Interviewer: The target is the ATP synthase F1 complex delta/epsilon subunit N-terminal domain-containing protein from unclassified Candidatus Omnitrophota: MPIINIISIHKVIYKGRAESIILPGDTGVFEVMAFHKNIMSRLLRGNIEVDGTHFPIARGVVKVEGNTVTAVVEEE

The starting antibody Fv, numbered sequentially along each chain, is: VH: QVQLVQSGAEVKKTGSSVKVSCKASGYDITRRSTHWVRQAPGQALEWMGHFERHEGTAKYNDKFKGRVTLTVDRSMSTAYMELSSLRSEDTAMYYCKTSKGNDDYWGQGTMVTVSS VL: DIVMTQSPDSLAVSLGERATINCKSSQSLLDSAAGENLLTWYQQKPGQPPKLLIYWADERLSGVPDRFSGSGSGTDFTLTISSLQAEDVAVYYCQNEYTDELTFGQGTKVEIK

Structure prediction before any mutation:
Amino acid sequence: MPIINIISIHKVIYKGRAESIILPGDTGVFEVMAFHKNIMSRLLRGNIEVDGTHFPIARGVVKVEGNTVTAVVEEE
Amino acid sequence: QVQLVQSGAEVKKTGSSVKVSCKASGYDITRRSTHWVRQAPGQALEWMGHFERHEGTAKYNDKFKGRVTLTVDRSMSTAYMELSSLRSEDTAMYYCKTSKGNDDYWGQGTMVTVSS
Amino acid sequence: DIVMTQSPDSLAVSLGERATINCKSSQSLLDSAAGENLLTWYQQKPGQPPKLLIYWADERLSGVPDRFSGSGSGTDFTLTISSLQAEDVAVYYCQNEYTDELTFGQGTKVEIK
Repeated sequence: MPIINIISIHKVIYKGRAESIILPGDTGVFEVMAFHKNIMSRLLRGNIEVDGTHFPIARGVVKVEGNTVTAVVEEE
Repeated sequence: QVQLVQSGAEVKKTGSSVKVSCKASGYDITRRSTHWVRQAPGQALEWMGHFERHEGTAKYNDKFKGRVTLTVDRSMSTAYMELSSLRSEDTAMYYCKTSKGNDDYWGQGTMVTVSS
Repeated sequence: DIVMTQSPDSLAVSLGERATINCKSSQSLLDSAAGENLLTWYQQKPGQPPKLLIYWADERLSGVPDRFSGSGSGTDFTLTISSLQAEDVAVYYCQNEYTDELTFGQGTKVEIK
């Protein structure tokens, strides 16, 4: 099961278990599920969706490493 | 609210098949994996497999390979587990389960009794 | 495959006393990128589906009483019930969450002495 970690420079916004993570990438909206290939992507203004829960962001960067998704973001 | 409701108890003969349904409500069944777990009376929990939404395929415990088929019907919001060539040792409670965030959700269970 | 082994198989504990259940995995459950041990503890009462108590080895799910705690790292994990209550009589299972092939321990039955 994927792990999502959403961080700003001030705090951990969210850390938890997630089966589906939807991200507003710079080349389009994309989804991360279990055993996704390792990537890095810029994140645009939009929502990170964690199993249906929305986290609004202004911008950020995401790294996928194994089953761990780490997003460093600026909150809306 | 996330809820999984399974079909009723089944009594089957050896050599036949059973198909258990698991109706999902409160979420889109196509956006989460559905796992199947069984438990023989007085025994431990045993994972049977899951349906992977991303690839539209199932992954099975090798113990059951060739006898178990997992499917999902999007229009009915229902997952199915079919077990063929039933044996008396297949007598068990069968559960479907999913996860949402840190929460787990289990169906109520379906008792399948296989008589020799 | 990750093999999960619990000990003891059964445990009798007096009301209000501590119950300790051990779980060992055949390989490390530590996700180094997340810094979390991907182990889940379930409680199962007769005629009911399993109920999640603890995820990531030590994170208590909301609504679970604080007398339940999890500890351990890598391959060795412990579930502790600090003061056993009558309603805690159940079978407890550890489960590997490191892979998508969910493997369970054989269970530990907790009874009142």

Designer: Nothing here is measured, so every structure and every effect on binding is a model's prediction.

Interviewer: The first trial is heavy E52S+R53Y, in CDR-H2. What happens?

Designer: Predicted affinity is higher, and the pair enters the baseline. Heavy S52 packs against target M33, where the glutamate had no stable contact. Heavy Y53 gives up the arginine's packing on M33 and its salt bridge to target E31. Removing an acid near E31 may outweigh that loss, but neither edit is tested alone.

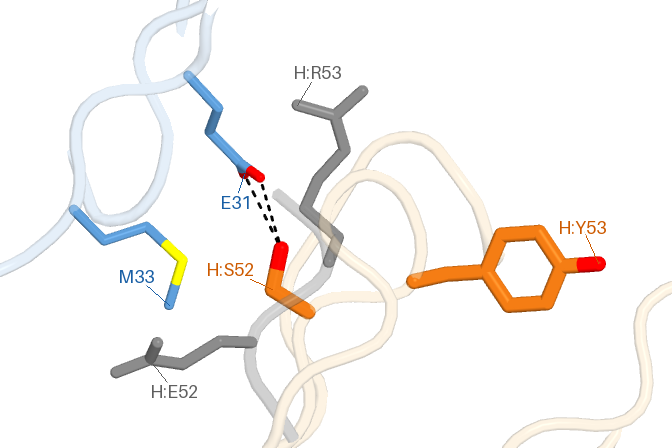
Heavy E52S+R53Y near target E31 and M33, with the old binder laid onto the new pose, old side chains gray, new ones orange and target residues blue. Throughout, dashed lines are the polar contacts of just the one model drawn; the text goes by what most predictions agree on, which may be fewer bonds.

Interviewer: What about light Y98Q+L102E, in CDR-L3?

Designer: The predicted effect is about neutral, so the baseline stays. Light Q98 adds a hydrogen bond to target N67, and light E102 makes one to the backbone of target M1. Heavy S99 loses its bond to target E19, which may offset those gains.

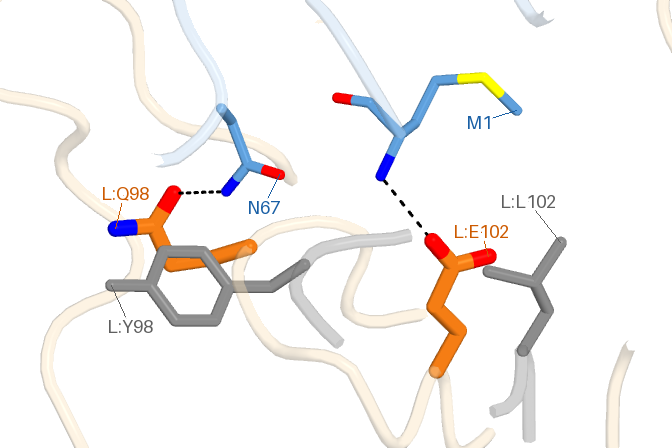
Light Y98Q+L102E beside target M1 and N67.

Interviewer: And light D31N+Y98P, in CDR-L1 and CDR-L3?

Designer: That is expected to hurt. Light D31 packs against target I3 and hydrogen-bonds to target N67 and T68, whereas asparagine bonds only to the backbone of target G66. Light P98 loses a backbone bond to N67, possibly because proline restricts the loop and has no amide hydrogen.

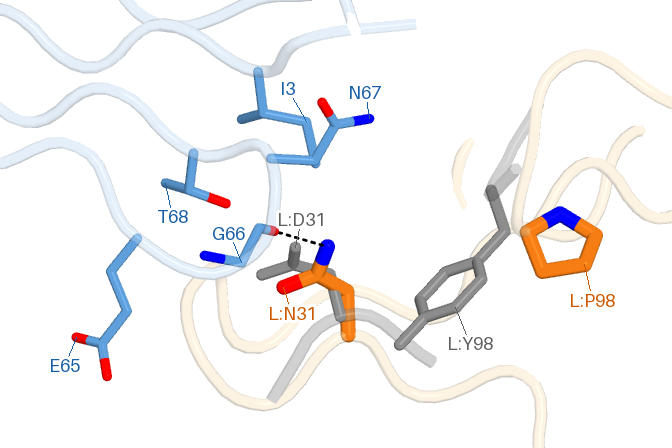
Light D31N+Y98P with target I3, G66, N67 and T68.

Interviewer: How does heavy S52H + light Y55R fare?

Designer: It is computed to be strongly unfavorable. The model cannot place this variant reliably, so its contacts are unknown. In the baseline, heavy S52 lies against target M33, and light Y55, a framework residue, against target R17. Crowding at the first site or charge repulsion at the second is plausible.

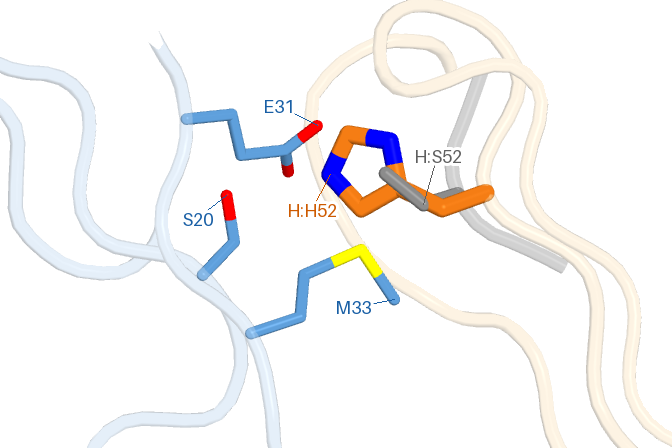
Heavy S52H laid onto the earlier pose, near target S20, E31 and M33.

Interviewer: What does heavy H54F + light E59K do, in the two CDR2 loops?

Designer: The pair is expected to help, and both edits carry forward. Heavy H54 touches only target E31, while phenylalanine also reaches target I22 and V29, a nonpolar patch suited to its ring. Light 59 has no steady contact before or after, so the contacts point to heavy F54, although a longer-range charge effect remains possible.

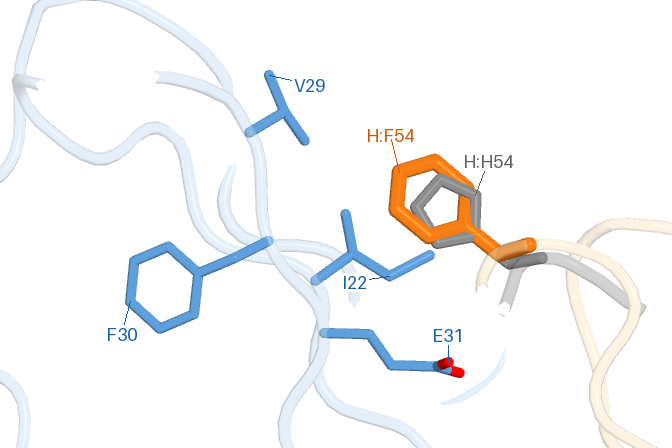
Heavy H54F beside target I22, V29, F30 and E31.

Interviewer: And heavy S99Y + light E97D, in the CDR3 loops?

Designer: Predicted affinity is much lower. The pose shifts, and heavy Y99 packs against target M1 and R17, while heavy 99 and heavy H35 both lose hydrogen bonds to target E19. Light D97 keeps the salt bridge to R17 but loses its packing and backbone bond with M1. The shorter acid may be unable to serve both partners.

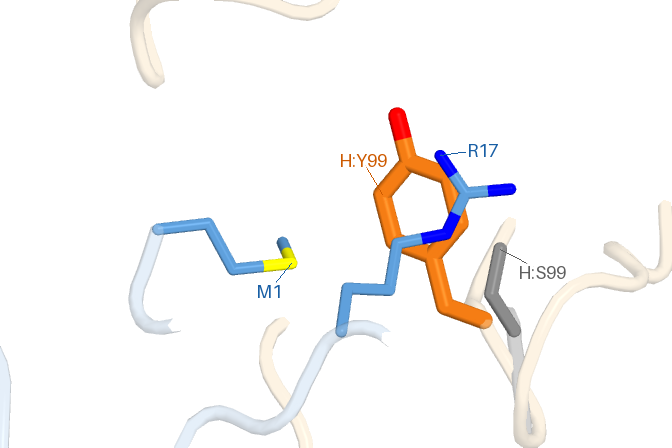
Heavy S99Y near target M1 and R17, with the old binder laid onto the new pose.

Interviewer: What about heavy S99Y + light L102Y?

Designer: The predicted effect is positive, making this the baseline. Heavy Y99 trades serine's hydrogen bond to target E19 for broader packing across target M1, R17 and E19. Light Y102 only grazes the target, where leucine had no steady contact. Since heavy Y99 is accommodated here, light E97D probably drove the previous drop, though light Y102 could be compensating.

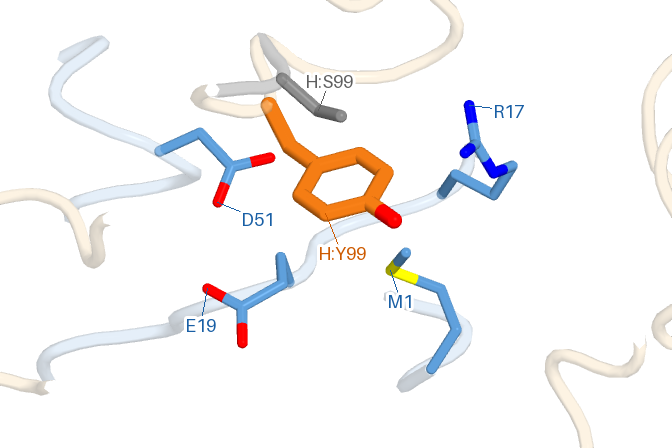
Heavy S99Y among target M1, R17, E19 and D51.

Interviewer: How about heavy S33N + light A34G, in the CDR1 loops?

Designer: This is computed to be favorable, and both edits join the baseline. Heavy S33 hydrogen-bonds to target E19, while the longer asparagine reaches target E31 too, as suits an amide that can donate two bonds. Light G34 sheds packing on target I3 and T68 but retains its backbone bond to T68. The two contributions cannot be separated here.

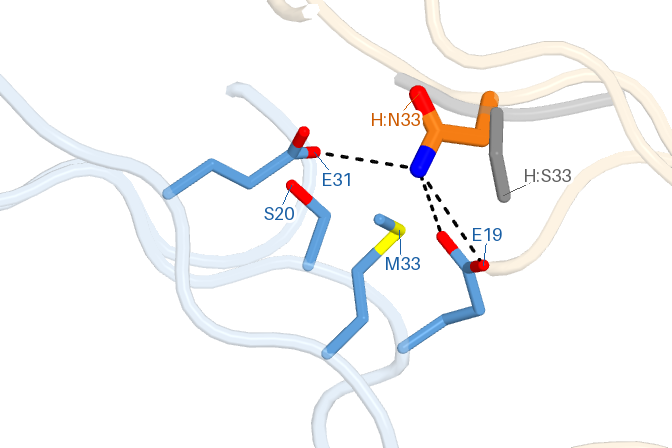
Heavy S33N with target E19, S20, E31 and M33.

Interviewer: What comes of heavy R31F + light Y55R?

Designer: The predicted effect is strongly negative. Heavy 31, in CDR-H1, exchanges its salt bridge to target E49 for packing on target I22 and E49 and a backbone bond with target G52. Light R55 leaves target R17 for target M1, perhaps repelled by the like charge. Either edit could be costly.

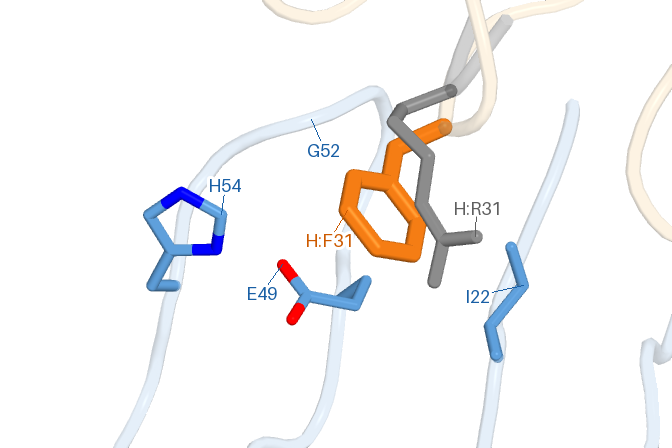
Heavy R31F near target I22, E49, G52 and H54.

Interviewer: And heavy R31N + light E97Q?

Designer: That is expected to hurt a great deal. Heavy N31 rests against target G52 and loses the bridge to target E49. Light Q97 retains its contacts with target M1, but its bridge to target R17 becomes a hydrogen bond. Neutral amides seem a poor substitute for at least one of these charges.

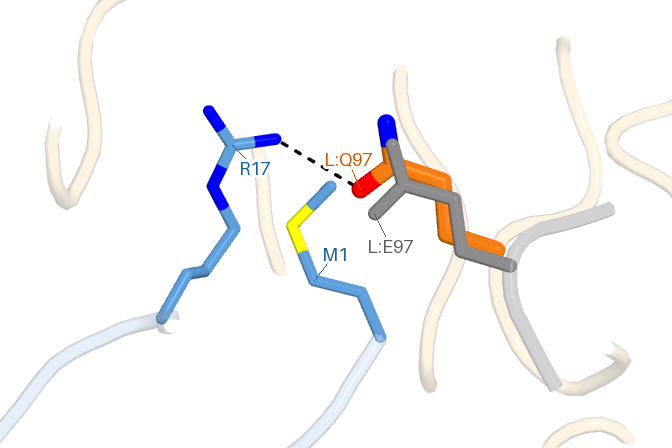
Light E97Q beside target M1 and R17.

Interviewer: What happens with heavy F54K+Y99I?

Designer: Predicted affinity is lower. Heavy K54 still touches target E31 but loses target I22, V29 and F30, and heavy I99 no longer reaches target R17. Both edits remove an aromatic ring, whose broad face probably covers these surfaces better.

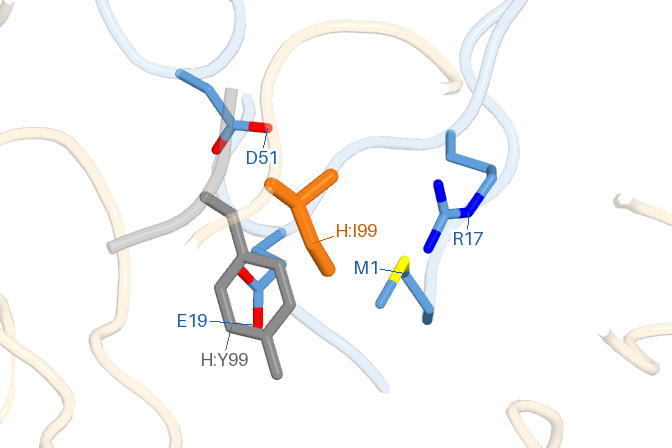
Heavy Y99I among target M1, R17, E19 and D51.

Interviewer: How does heavy E55G+N102Y fare, in CDR-H2 and CDR-H3?

Designer: Predicted affinity is essentially unchanged, and neither edit is kept. Heavy G55 removes a negative charge near target E31, along with most of the packing there. Heavy Y102 swaps a hydrogen bond to the backbone of target R17 for one to that of target K15, and lies against target G16 and R17. These exchanges may cancel.

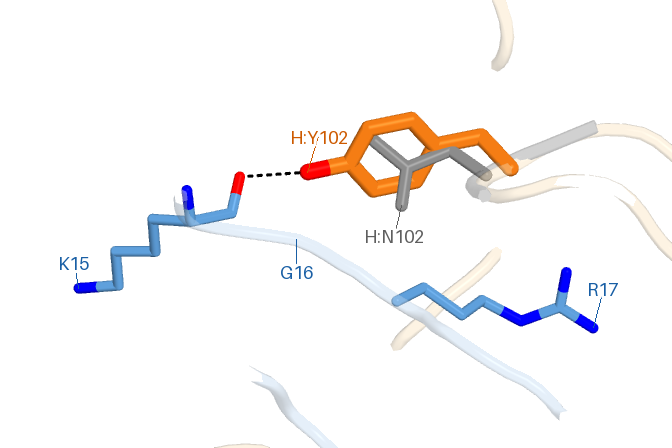
Heavy N102Y alongside target K15, G16 and R17.

Interviewer: And light A33Y+G34N, in CDR-L1?

Designer: It is computed to be roughly neutral, so the baseline holds. Light Y33 extends its packing from target E65 to target G66 and T68. Light N34 touches target I3 and T68 but loses the backbone bond to T68. Extra contact here brings no evident gain.

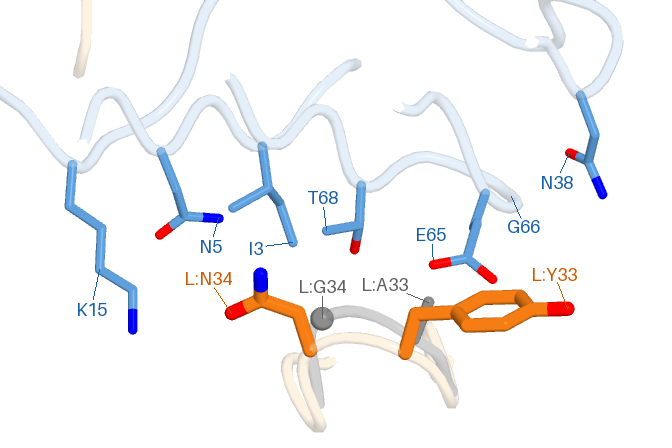
Light A33Y+G34N near target I3, E65, G66 and T68.

Interviewer: What about heavy R31F+F54L?

Designer: The pair is computed to be unfavorable. Heavy F31 meets target G52 instead of pairing with target E49. Heavy L54 only brushes target S20, I22 and E31, suggesting that a smaller nonpolar side chain cannot fill the ring's place.

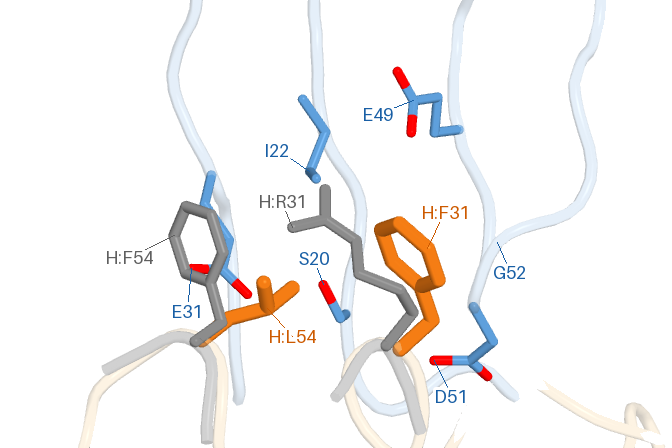
Heavy R31F+F54L near target I22, E31, E49 and G52, with the old binder laid onto the new pose.

Interviewer: What does heavy H50I + light T40W do, in CDR-H2 and CDR-L1?

Designer: Predicted affinity is far lower. Heavy 50 switches from target M33 to target E19, and light W40 packs against target M1 and R17, where threonine just skimmed R17. Heavy N33 loses both its hydrogen bonds. A nonpolar group beside E19, or the added bulk, may disrupt that polar network.

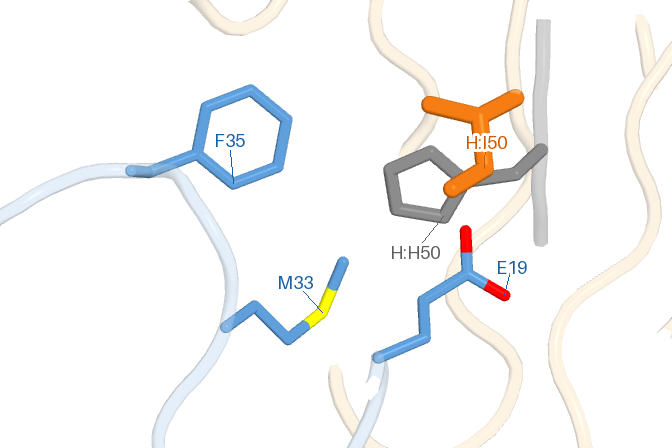
Heavy H50I with target E19, M33 and F35.

Interviewer: How about heavy G101N + light G34A?

Designer: Little change is predicted, and the baseline stands. Heavy 101, in CDR-H3, loses backbone bonds to target R17 and D51, while light A34 regains packing on target I3 and T68. Restoring alanine without an overall cost hints that heavy N33 drove the earlier gain, though opposing effects could be hidden here.

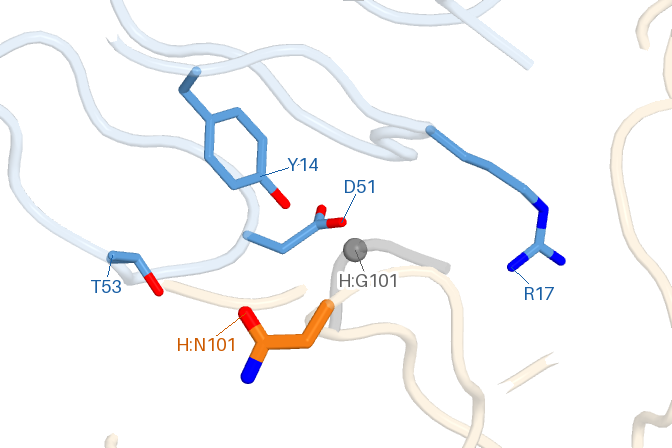
Heavy G101N near target Y14, R17, D51 and T53.

Interviewer: And heavy R31I+G101A?

Designer: Together they are expected to hurt severely. Heavy I31 touches target G52 and forfeits the bridge to target E49, while heavy A101 loses glycine's bonds to target R17 and D51. Those bonds also vanish in the preceding, neutral trial, which makes the missing arginine the likelier cause.

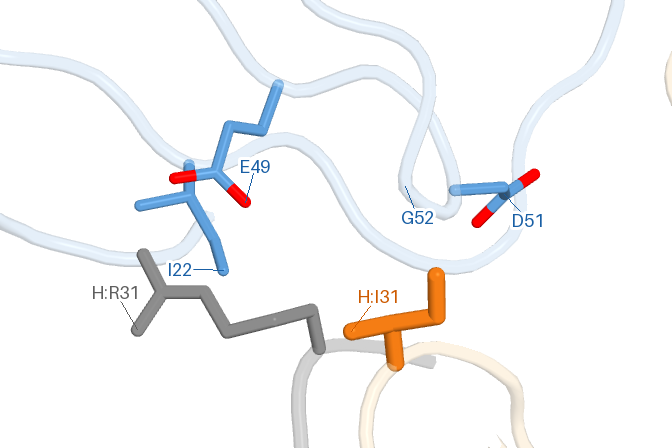
Heavy R31I beside target I22, E49, D51 and G52.

Interviewer: What happens with heavy N102S + light E97L?

Designer: The predicted effect is negative. Heavy S102 keeps only one of two hydrogen bonds to target R17. Light L97 preserves the contacts with target M1 but cannot form a salt bridge, so R17 is probably left short of polar partners.

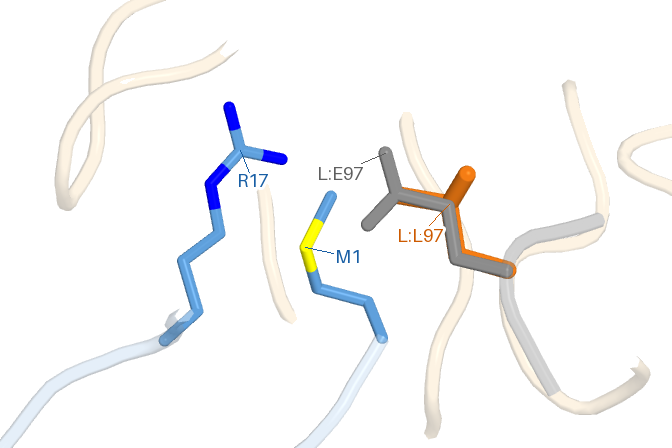
Light E97L with target M1 and R17.

Interviewer: Which design comes out best overall?

Designer: The baseline set in the eighth trial, with predicted affinity far above the start and a confidently modelled interface. It carries heavy S33N+E52S+R53Y+H54F+S99Y and light A34G+E59K+L102Y: VH: QVQLVQSGAEVKKTGSSVKVSCKASGYDITRRNTHWVRQAPGQALEWMGHFSYFEGTAKYNDKFKGRVTLTVDRSMSTAYMELSSLRSEDTAMYYCKTYKGNDDYWGQGTMVTVSS VL: DIVMTQSPDSLAVSLGERATINCKSSQSLLDSAGGENLLTWYQQKPGQPPKLLIYWADKRLSGVPDRFSGSGSGTDFTLTISSLQAEDVAVYYCQNEYTDEYTFGQGTKVEIK

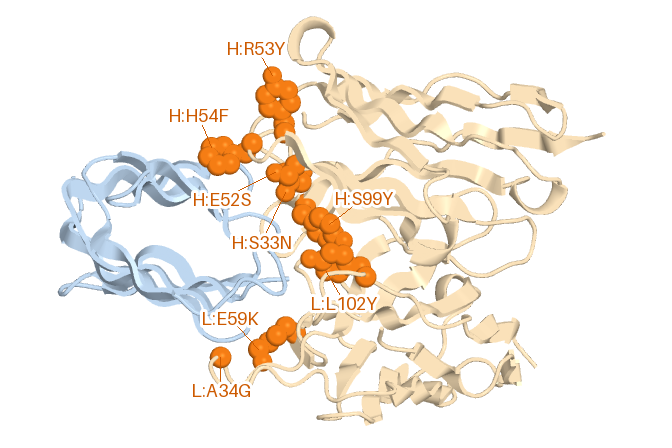
The whole final complex, with the target pale blue, the binder pale orange and side chains that differ from the start as orange spheres.

Interviewer: So what does this target want from a binder?

Designer: The predictions favor matched charges, with arginine at heavy 31 for target E49 and glutamate at light 97 for target R17. Every trial replacing either lowers predicted affinity, though always alongside another edit. They also favor aromatic rings: phenylalanine at heavy 54 over target I22, V29 and F30, tyrosine at heavy 99 across target M1, R17 and E19, and tyrosine at light 55 against R17.

Target E19 and E31 appear to prefer hydrogen-bond donors, supplied by heavy N33, H35 and the small S52, with heavy H50 resting on target M33. Light D31 and the backbone of light Y98 hold the target's N67 region.

The predictions argue against arginine at light 55, a shorter or uncharged residue at light 97, and pairing a nonpolar heavy 50 with a bulky light 40. Enlarging light 33 and 34 is expected to gain little, so preserving the salt bridges, rings and polar network comes first.